# Mutating a nanobody against a helix-turn-helix DNA binding domain protein

Target, a helix-turn-helix DNA binding domain protein: MHLPGTPGPTLIDIYSALTLEERDALVPHLIGDTSADWLASILRIHGHDVSATTIRTYRRSLRQEGGSSERAA

Starting nanobody: EVQLVESGGGVVQPGGSLRLSCAASGFTISSYAMYWYRQAAGIERELIASIGRNGATYYVDSVKGRFTISRDNSENTMYLQMNSLRAEDTGLYYCASARRLLRILGNNPDYWGQGTLVTVSS

Numbering is sequential along each chain, with no antibody scheme. The structures are modelled rather than measured, so read every binding effect as a prediction.

The site is mostly helical. In the binder's CDR3, Leu101 lies against target Ile42, Leu43 and His46, Leu102 against target Glu21 and Glu22, Ile104 against target Ile42, and Leu105 against target Ala25, Leu26 and His29. Binder Tyr35 (CDR1) hydrogen-bonds to target His46, while binder Tyr58 (CDR2) covers target Trp38 and Ser41.

Every mutation is in the binder. Each design is built on and compared with the reference, meaning the best design so far.

## p.Gly52Leu

With p.Gly52Leu, the nanobody is predicted to bind less strongly. The CDR2 glycine only grazes target Ile45, whereas leucine reaches target Trp38, Ser41 and Ile42. The pose shifts, and although new hydrogen bonds form, binder Tyr35 loses its bond to target His46. The extra bulk may not fit the original arrangement.

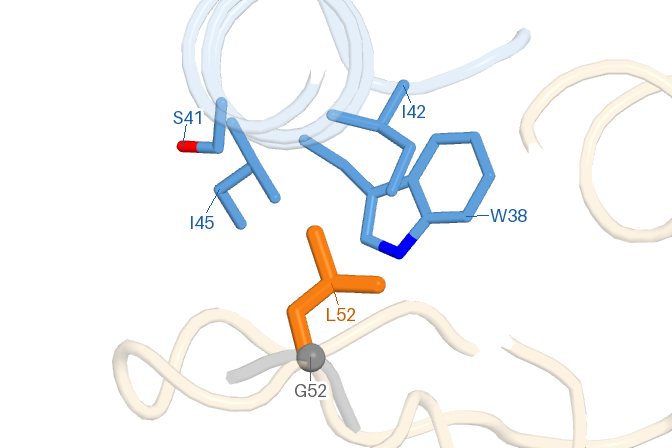
p.Gly52Leu by target Trp38, Ser41, Ile42 and Ile45, with the old binder overlaid on the new pose (old side chain gray, new orange, target blue). In every panel, a dashed line is a polar contact in that particular model; only those that persist from model to model count as bonds in the text.

## p.Tyr35Phe + p.Arg53Tyr + p.Tyr58Leu + p.Ile104Trp

Predicted binding after these mutations is far worse than the reference's. Phe35 lacks the hydroxyl for bonding to target His46, Leu58 removes the ring from target Trp38, and Trp104 adds bulk by target Ile42. No reliable complex emerges, so the cause stays open.

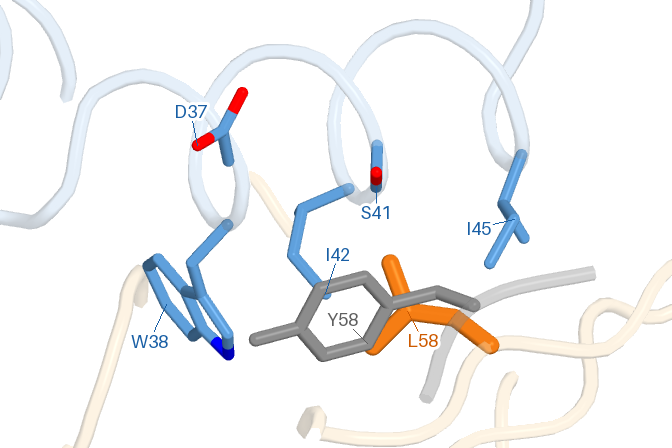
p.Tyr58Leu near target Trp38, Ser41 and Ile45.

## p.Leu102Asp

The p.Leu102Asp variant's affinity is estimated to be higher, and it becomes the reference. Aspartate keeps the contacts with target Glu21 and Glu22, despite putting like charge near the latter. Binder Leu101 gains target Leu18 and Glu22, and its backbone hydrogen bond moves from target His46 to Glu22. That reseating may outweigh the repulsion and some packing lost elsewhere.

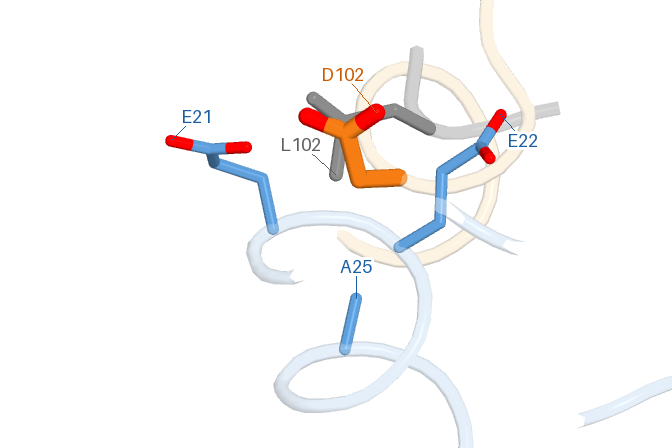
p.Leu102Asp beside target Glu21, Glu22 and Ala25.

## p.Ile51Phe + p.Asn54Glu + p.Tyr58Val + p.Leu101His

Put simply, this set is predicted to make the binder stick far less tightly. It cannot be placed with confidence. Polar histidine replaces a leucine lying among target Leu18, Ile42 and Leu43, and CDR2 loses both its Tyr58 ring and the asparagine bonded to target Arg44's backbone. Any of these could matter.

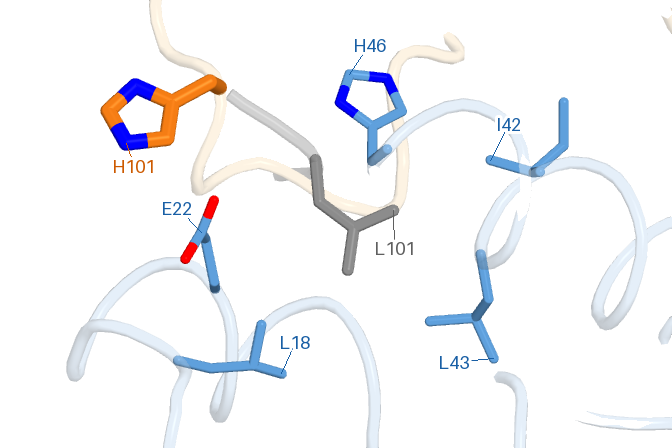
p.Leu101His, overlaid on the earlier pose, among target Leu18, Glu22, Ile42, Leu43 and His46.

## p.Ser31Arg + p.Arg100Gly + p.Asp102Leu + p.Pro109Leu

Given these mutations, the variant is expected to fall far short of the reference. Binder positions 31 and 109 stay off the target, and 100 remains peripheral. Leu102 still meets target Glu21 and Glu22 but undoes the previous improvement. CDR2 also loses contacts with target Trp38 and Ile45, which may add to the cost.

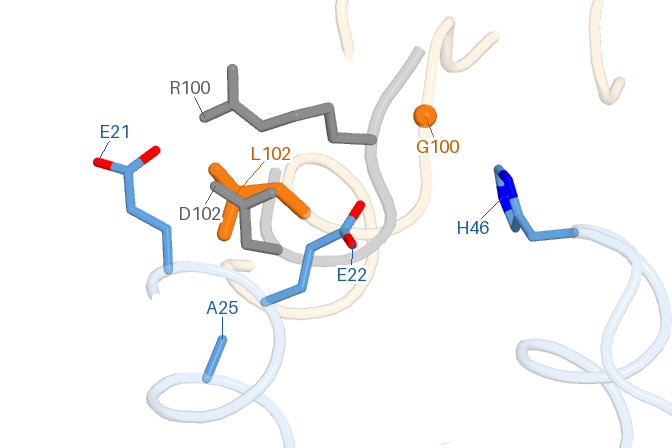
p.Asp102Leu and p.Arg100Gly with target Glu21, Glu22 and His46.

## p.Asn54Tyr + p.Ala56Met + p.Thr57Val + p.Asp102Leu

The predicted call here: greatly reduced binding. Besides reverting position 102, this design puts large CDR2 side chains where smaller ones meet target Arg44 and Ile45. Crowding is plausible, but there is no trustworthy pose to check.

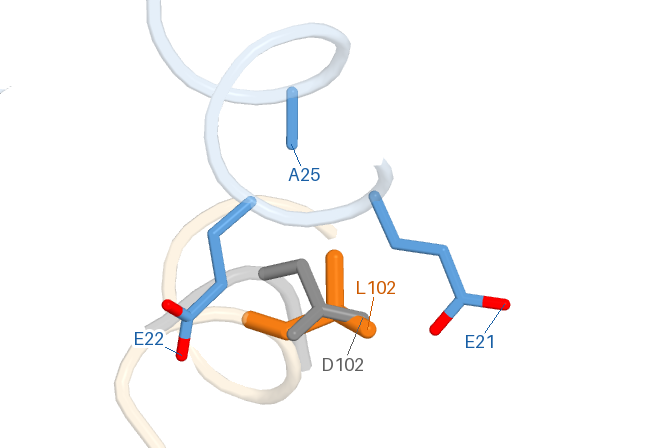
p.Asp102Leu beside target Glu21, Glu22 and Ala25.

## p.Arg53Ser + p.Asn54Phe + p.Leu101Tyr + p.Leu105Phe

Mutated this way, the nanobody is predicted to bind much less strongly. Phe54 loses the hydrogen bond to target Arg44's backbone. Tyr101 reaches target Leu26 and His48, while Phe105 trades target Leu26 for Leu39 and Ile42 and drops the backbone bond to target His29. The rings find new partners, but perhaps at the expense of fit.

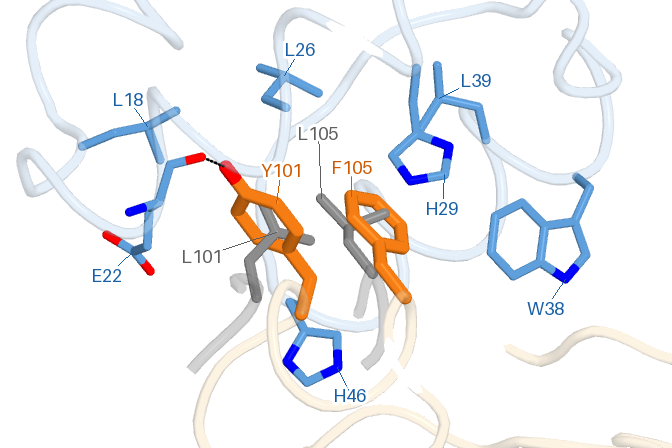
p.Leu101Tyr and p.Leu105Phe among target Leu18, Leu26, His29, Trp38 and His46.

## p.Ala98Ser + p.Arg100Gly + p.Asp102Leu + p.Gly106Leu

Computed binding after these CDR3 mutations is on par with the reference, which stays. Leu106 adds a contact with target Ala25, while binder Leu101 lets go of target Glu22. Something apparently offsets the loss of binder Asp102. Leu106 is a candidate, though it is not tested alone.

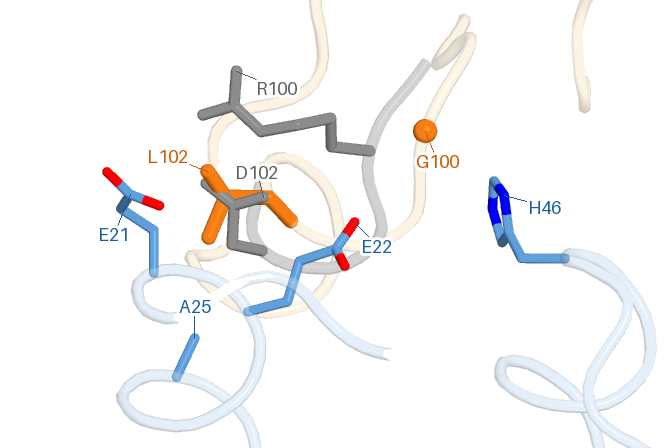
p.Asp102Leu and p.Arg100Gly near target Glu21, Glu22, Ala25 and His46.

## p.Gly106Asn

The estimated affinity of p.Gly106Asn is higher than the reference's, so the mutation is carried forward. The CDR3 glycine has no lasting target contact, and asparagine merely brushes target Ala25. Binder Leu101 even loses its backbone bond to target Glu22, so the contacts do not explain the gain.

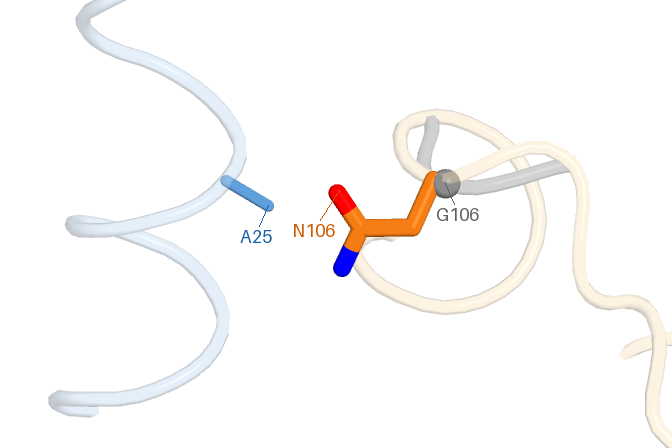
p.Gly106Asn next to target Ala25.

## p.Ala56Asp

In short, p.Ala56Asp loosens the predicted grip. The CDR2 alanine rests on target Ile45, whereas aspartate only skims target Arg44 and Ile45, with no salt bridge appearing. A carboxylate is probably a poor substitute for a methyl group against that hydrophobic side chain.

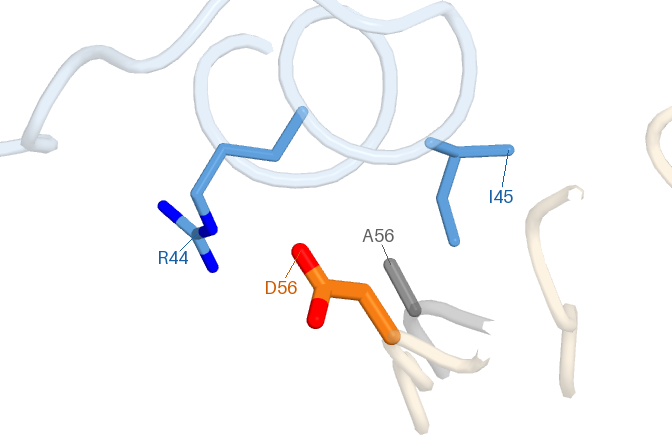
p.Ala56Asp by target Arg44 and Ile45.

## p.Arg100Lys

Given p.Arg100Lys, binding is expected to roughly equal the reference's. Arginine sits at the edge of the interface. Lysine keeps the charge and settles against target Glu22, to which binder Leu101 regains its backbone bond. These contacts bring no clear benefit, and arginine stays.

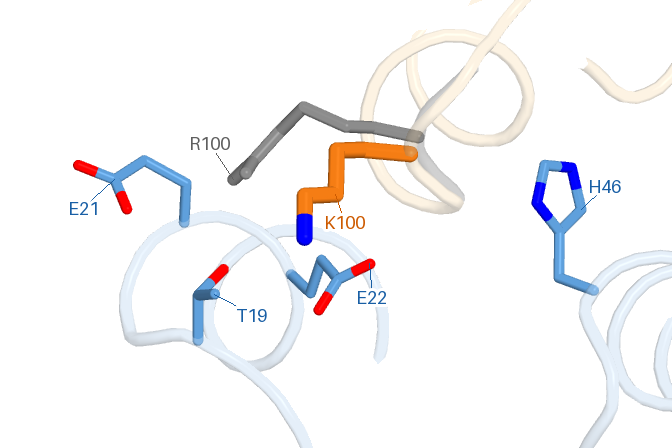
p.Arg100Lys with target Thr19, Glu21, Glu22 and His46.

## p.Thr57Ile + p.Tyr58His + p.Leu101Arg + p.Leu105Ser

The prediction for this set: much weaker binding. Both CDR3 leucines that cover the target's hydrophobic surface become charged or polar, and the ring against target Trp38 shrinks. No dependable pose results. Lost hydrophobic packing is the likely reason, though the individual effects cannot be separated.

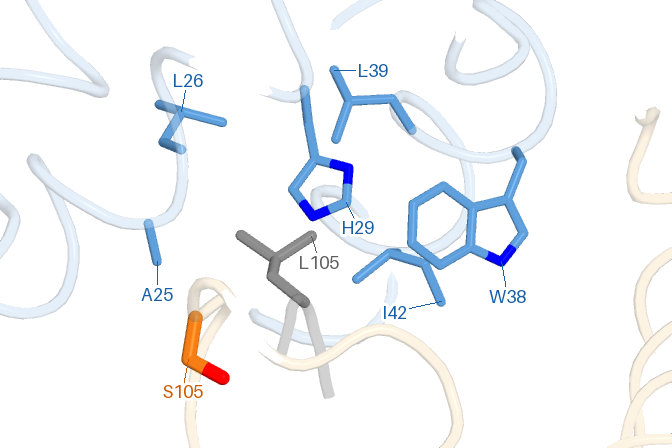
p.Leu105Ser among target Ala25, Leu26, His29 and Trp38.

## p.Asp102Lys

If the binder takes p.Asp102Lys, it is predicted to bind far less strongly. Lysine forms a salt bridge with target Glu21, just as charge matching suggests, but binder Leu101 loses target Leu18 and Glu22. Those are the contacts it gains with aspartate, so position 102 may matter mainly through how it seats its neighbour.

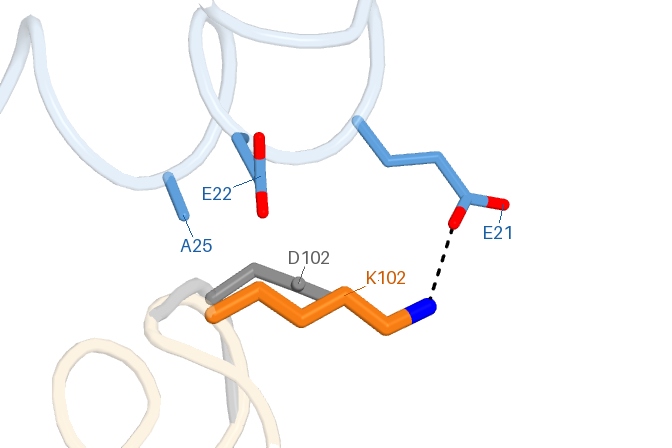
p.Asp102Lys beside target Glu21, Glu22 and Ala25.

## p.Asn54Ile

Modelled binding after p.Asn54Ile is worse than the reference's. Here the CDR2 asparagine lightly touches target Arg44, Ile45 and Gly47, while isoleucine makes no consistent contact. An amide able to bond to the target backbone, as it does in an earlier reference, probably suits this edge better.

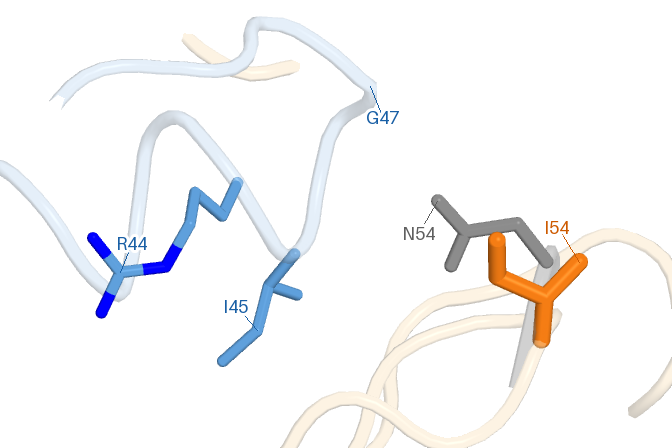
p.Asn54Ile near target Arg44, Ile45 and Gly47.

## p.Thr28Ser + p.Ser31Asp + p.Gly55Leu + p.Pro109Leu

This variant's affinity is estimated to be higher, making it the new reference. The mutated positions span all three CDRs, and none holds a target contact before or after. Binder Ile104 gains target His46, while binder Ser50 loses target Ile45. The effect may be indirect, through loop shape or charge, and no single mutation can be credited.

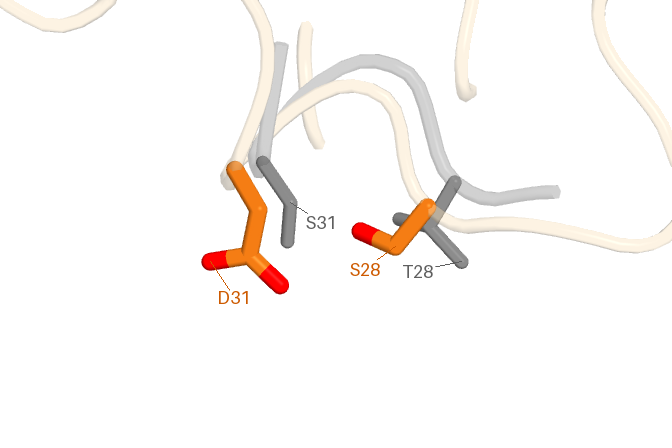
p.Thr28Ser and p.Ser31Asp, with no target residue close enough to draw.

## p.Gly52Val + p.Ala56Met + p.Tyr58Ser + p.Leu105Phe

Put simply, this combination is expected to stick far less tightly. It enlarges two small residues by target Ile45, strips the ring from target Trp38 and Ser41, and adds bulk by target Leu26. Poor shape matching seems likely, but no convincing complex is available to confirm it.

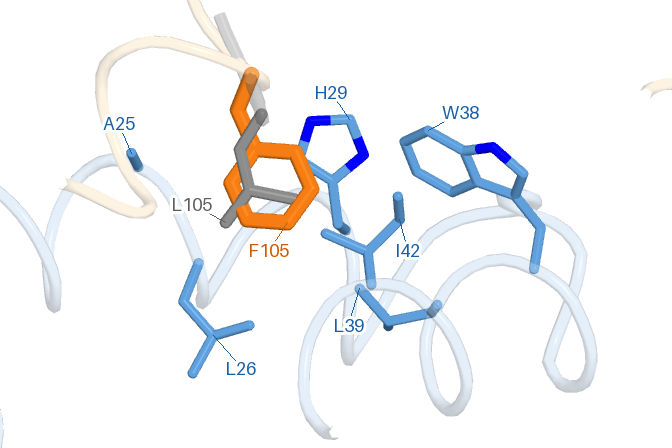
p.Leu105Phe among target Ala25, Leu26, His29 and Trp38.

## p.Leu105Asn

Given p.Leu105Asn, binding is expected to fall far short of the reference. Leucine nestles among target Ala25, Leu26, His29 and Trp38. With asparagine, similar in size but polar, the binder has no well-defined placement. This single mutation suggests that the spot needs a hydrophobic side chain.

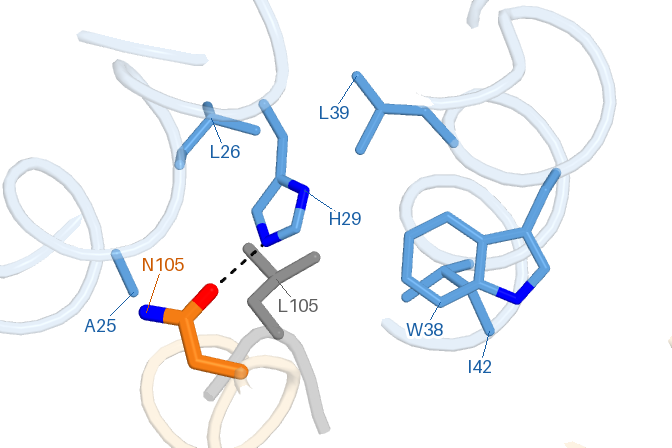
p.Leu105Asn with target Ala25, Leu26, His29 and Trp38.

## The best design and what this target wants

The best design carries p.Thr28Ser + p.Ser31Asp + p.Gly55Leu + p.Leu102Asp + p.Gly106Asn + p.Pro109Leu. It is predicted to bind far better than the starting nanobody, with a confidently modelled interface.

Final sequence: EVQLVESGGGVVQPGGSLRLSCAASGFSISDYAMYWYRQAAGIERELIASIGRNLATYYVDSVKGRFTISRDNSENTMYLQMNSLRAEDTGLYYCASARRLDRILNNNLDYWGQGTLVTVSS

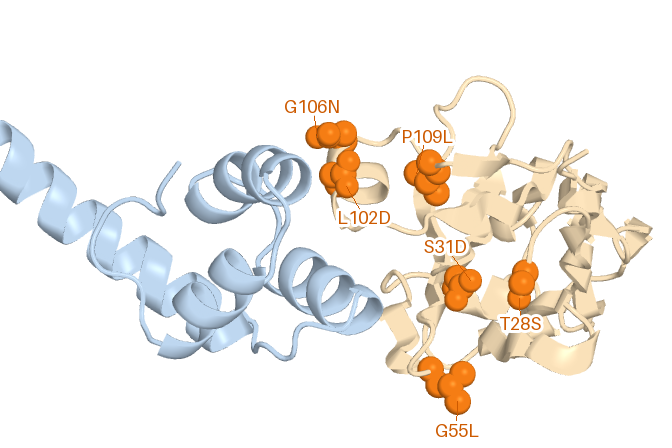
The final complex, with the target pale blue, the binder pale orange and the mutated side chains as orange spheres.

The predictions favor two aliphatic CDR3 anchors: Leu101 against target Leu18, Glu22, Leu43 and His46, and Leu105 against target Ala25, Leu26, His29 and Trp38. Binder Ile104 supports them on target Ile42 and His46. Around that core, binder Tyr35 hydrogen-bonds to target His46, and binder Tyr58 covers target Trp38 and Ser41. Of these binder residues, only Leu105 is mutated alone, so the case for the others is less direct.

In CDR2, the predictions favor glycine at 52, polar Asn54 by target Arg44's backbone, and small, nonpolar Ala56 on target Ile45. In CDR3, they prefer asparagine to glycine at 106, and aspartate to leucine or lysine at 102.

They argue against polar replacements for the anchors, leucine's bulk at binder position 52, an acid at 56, and choosing lysine at 102 simply because the nearby target residues are acidic.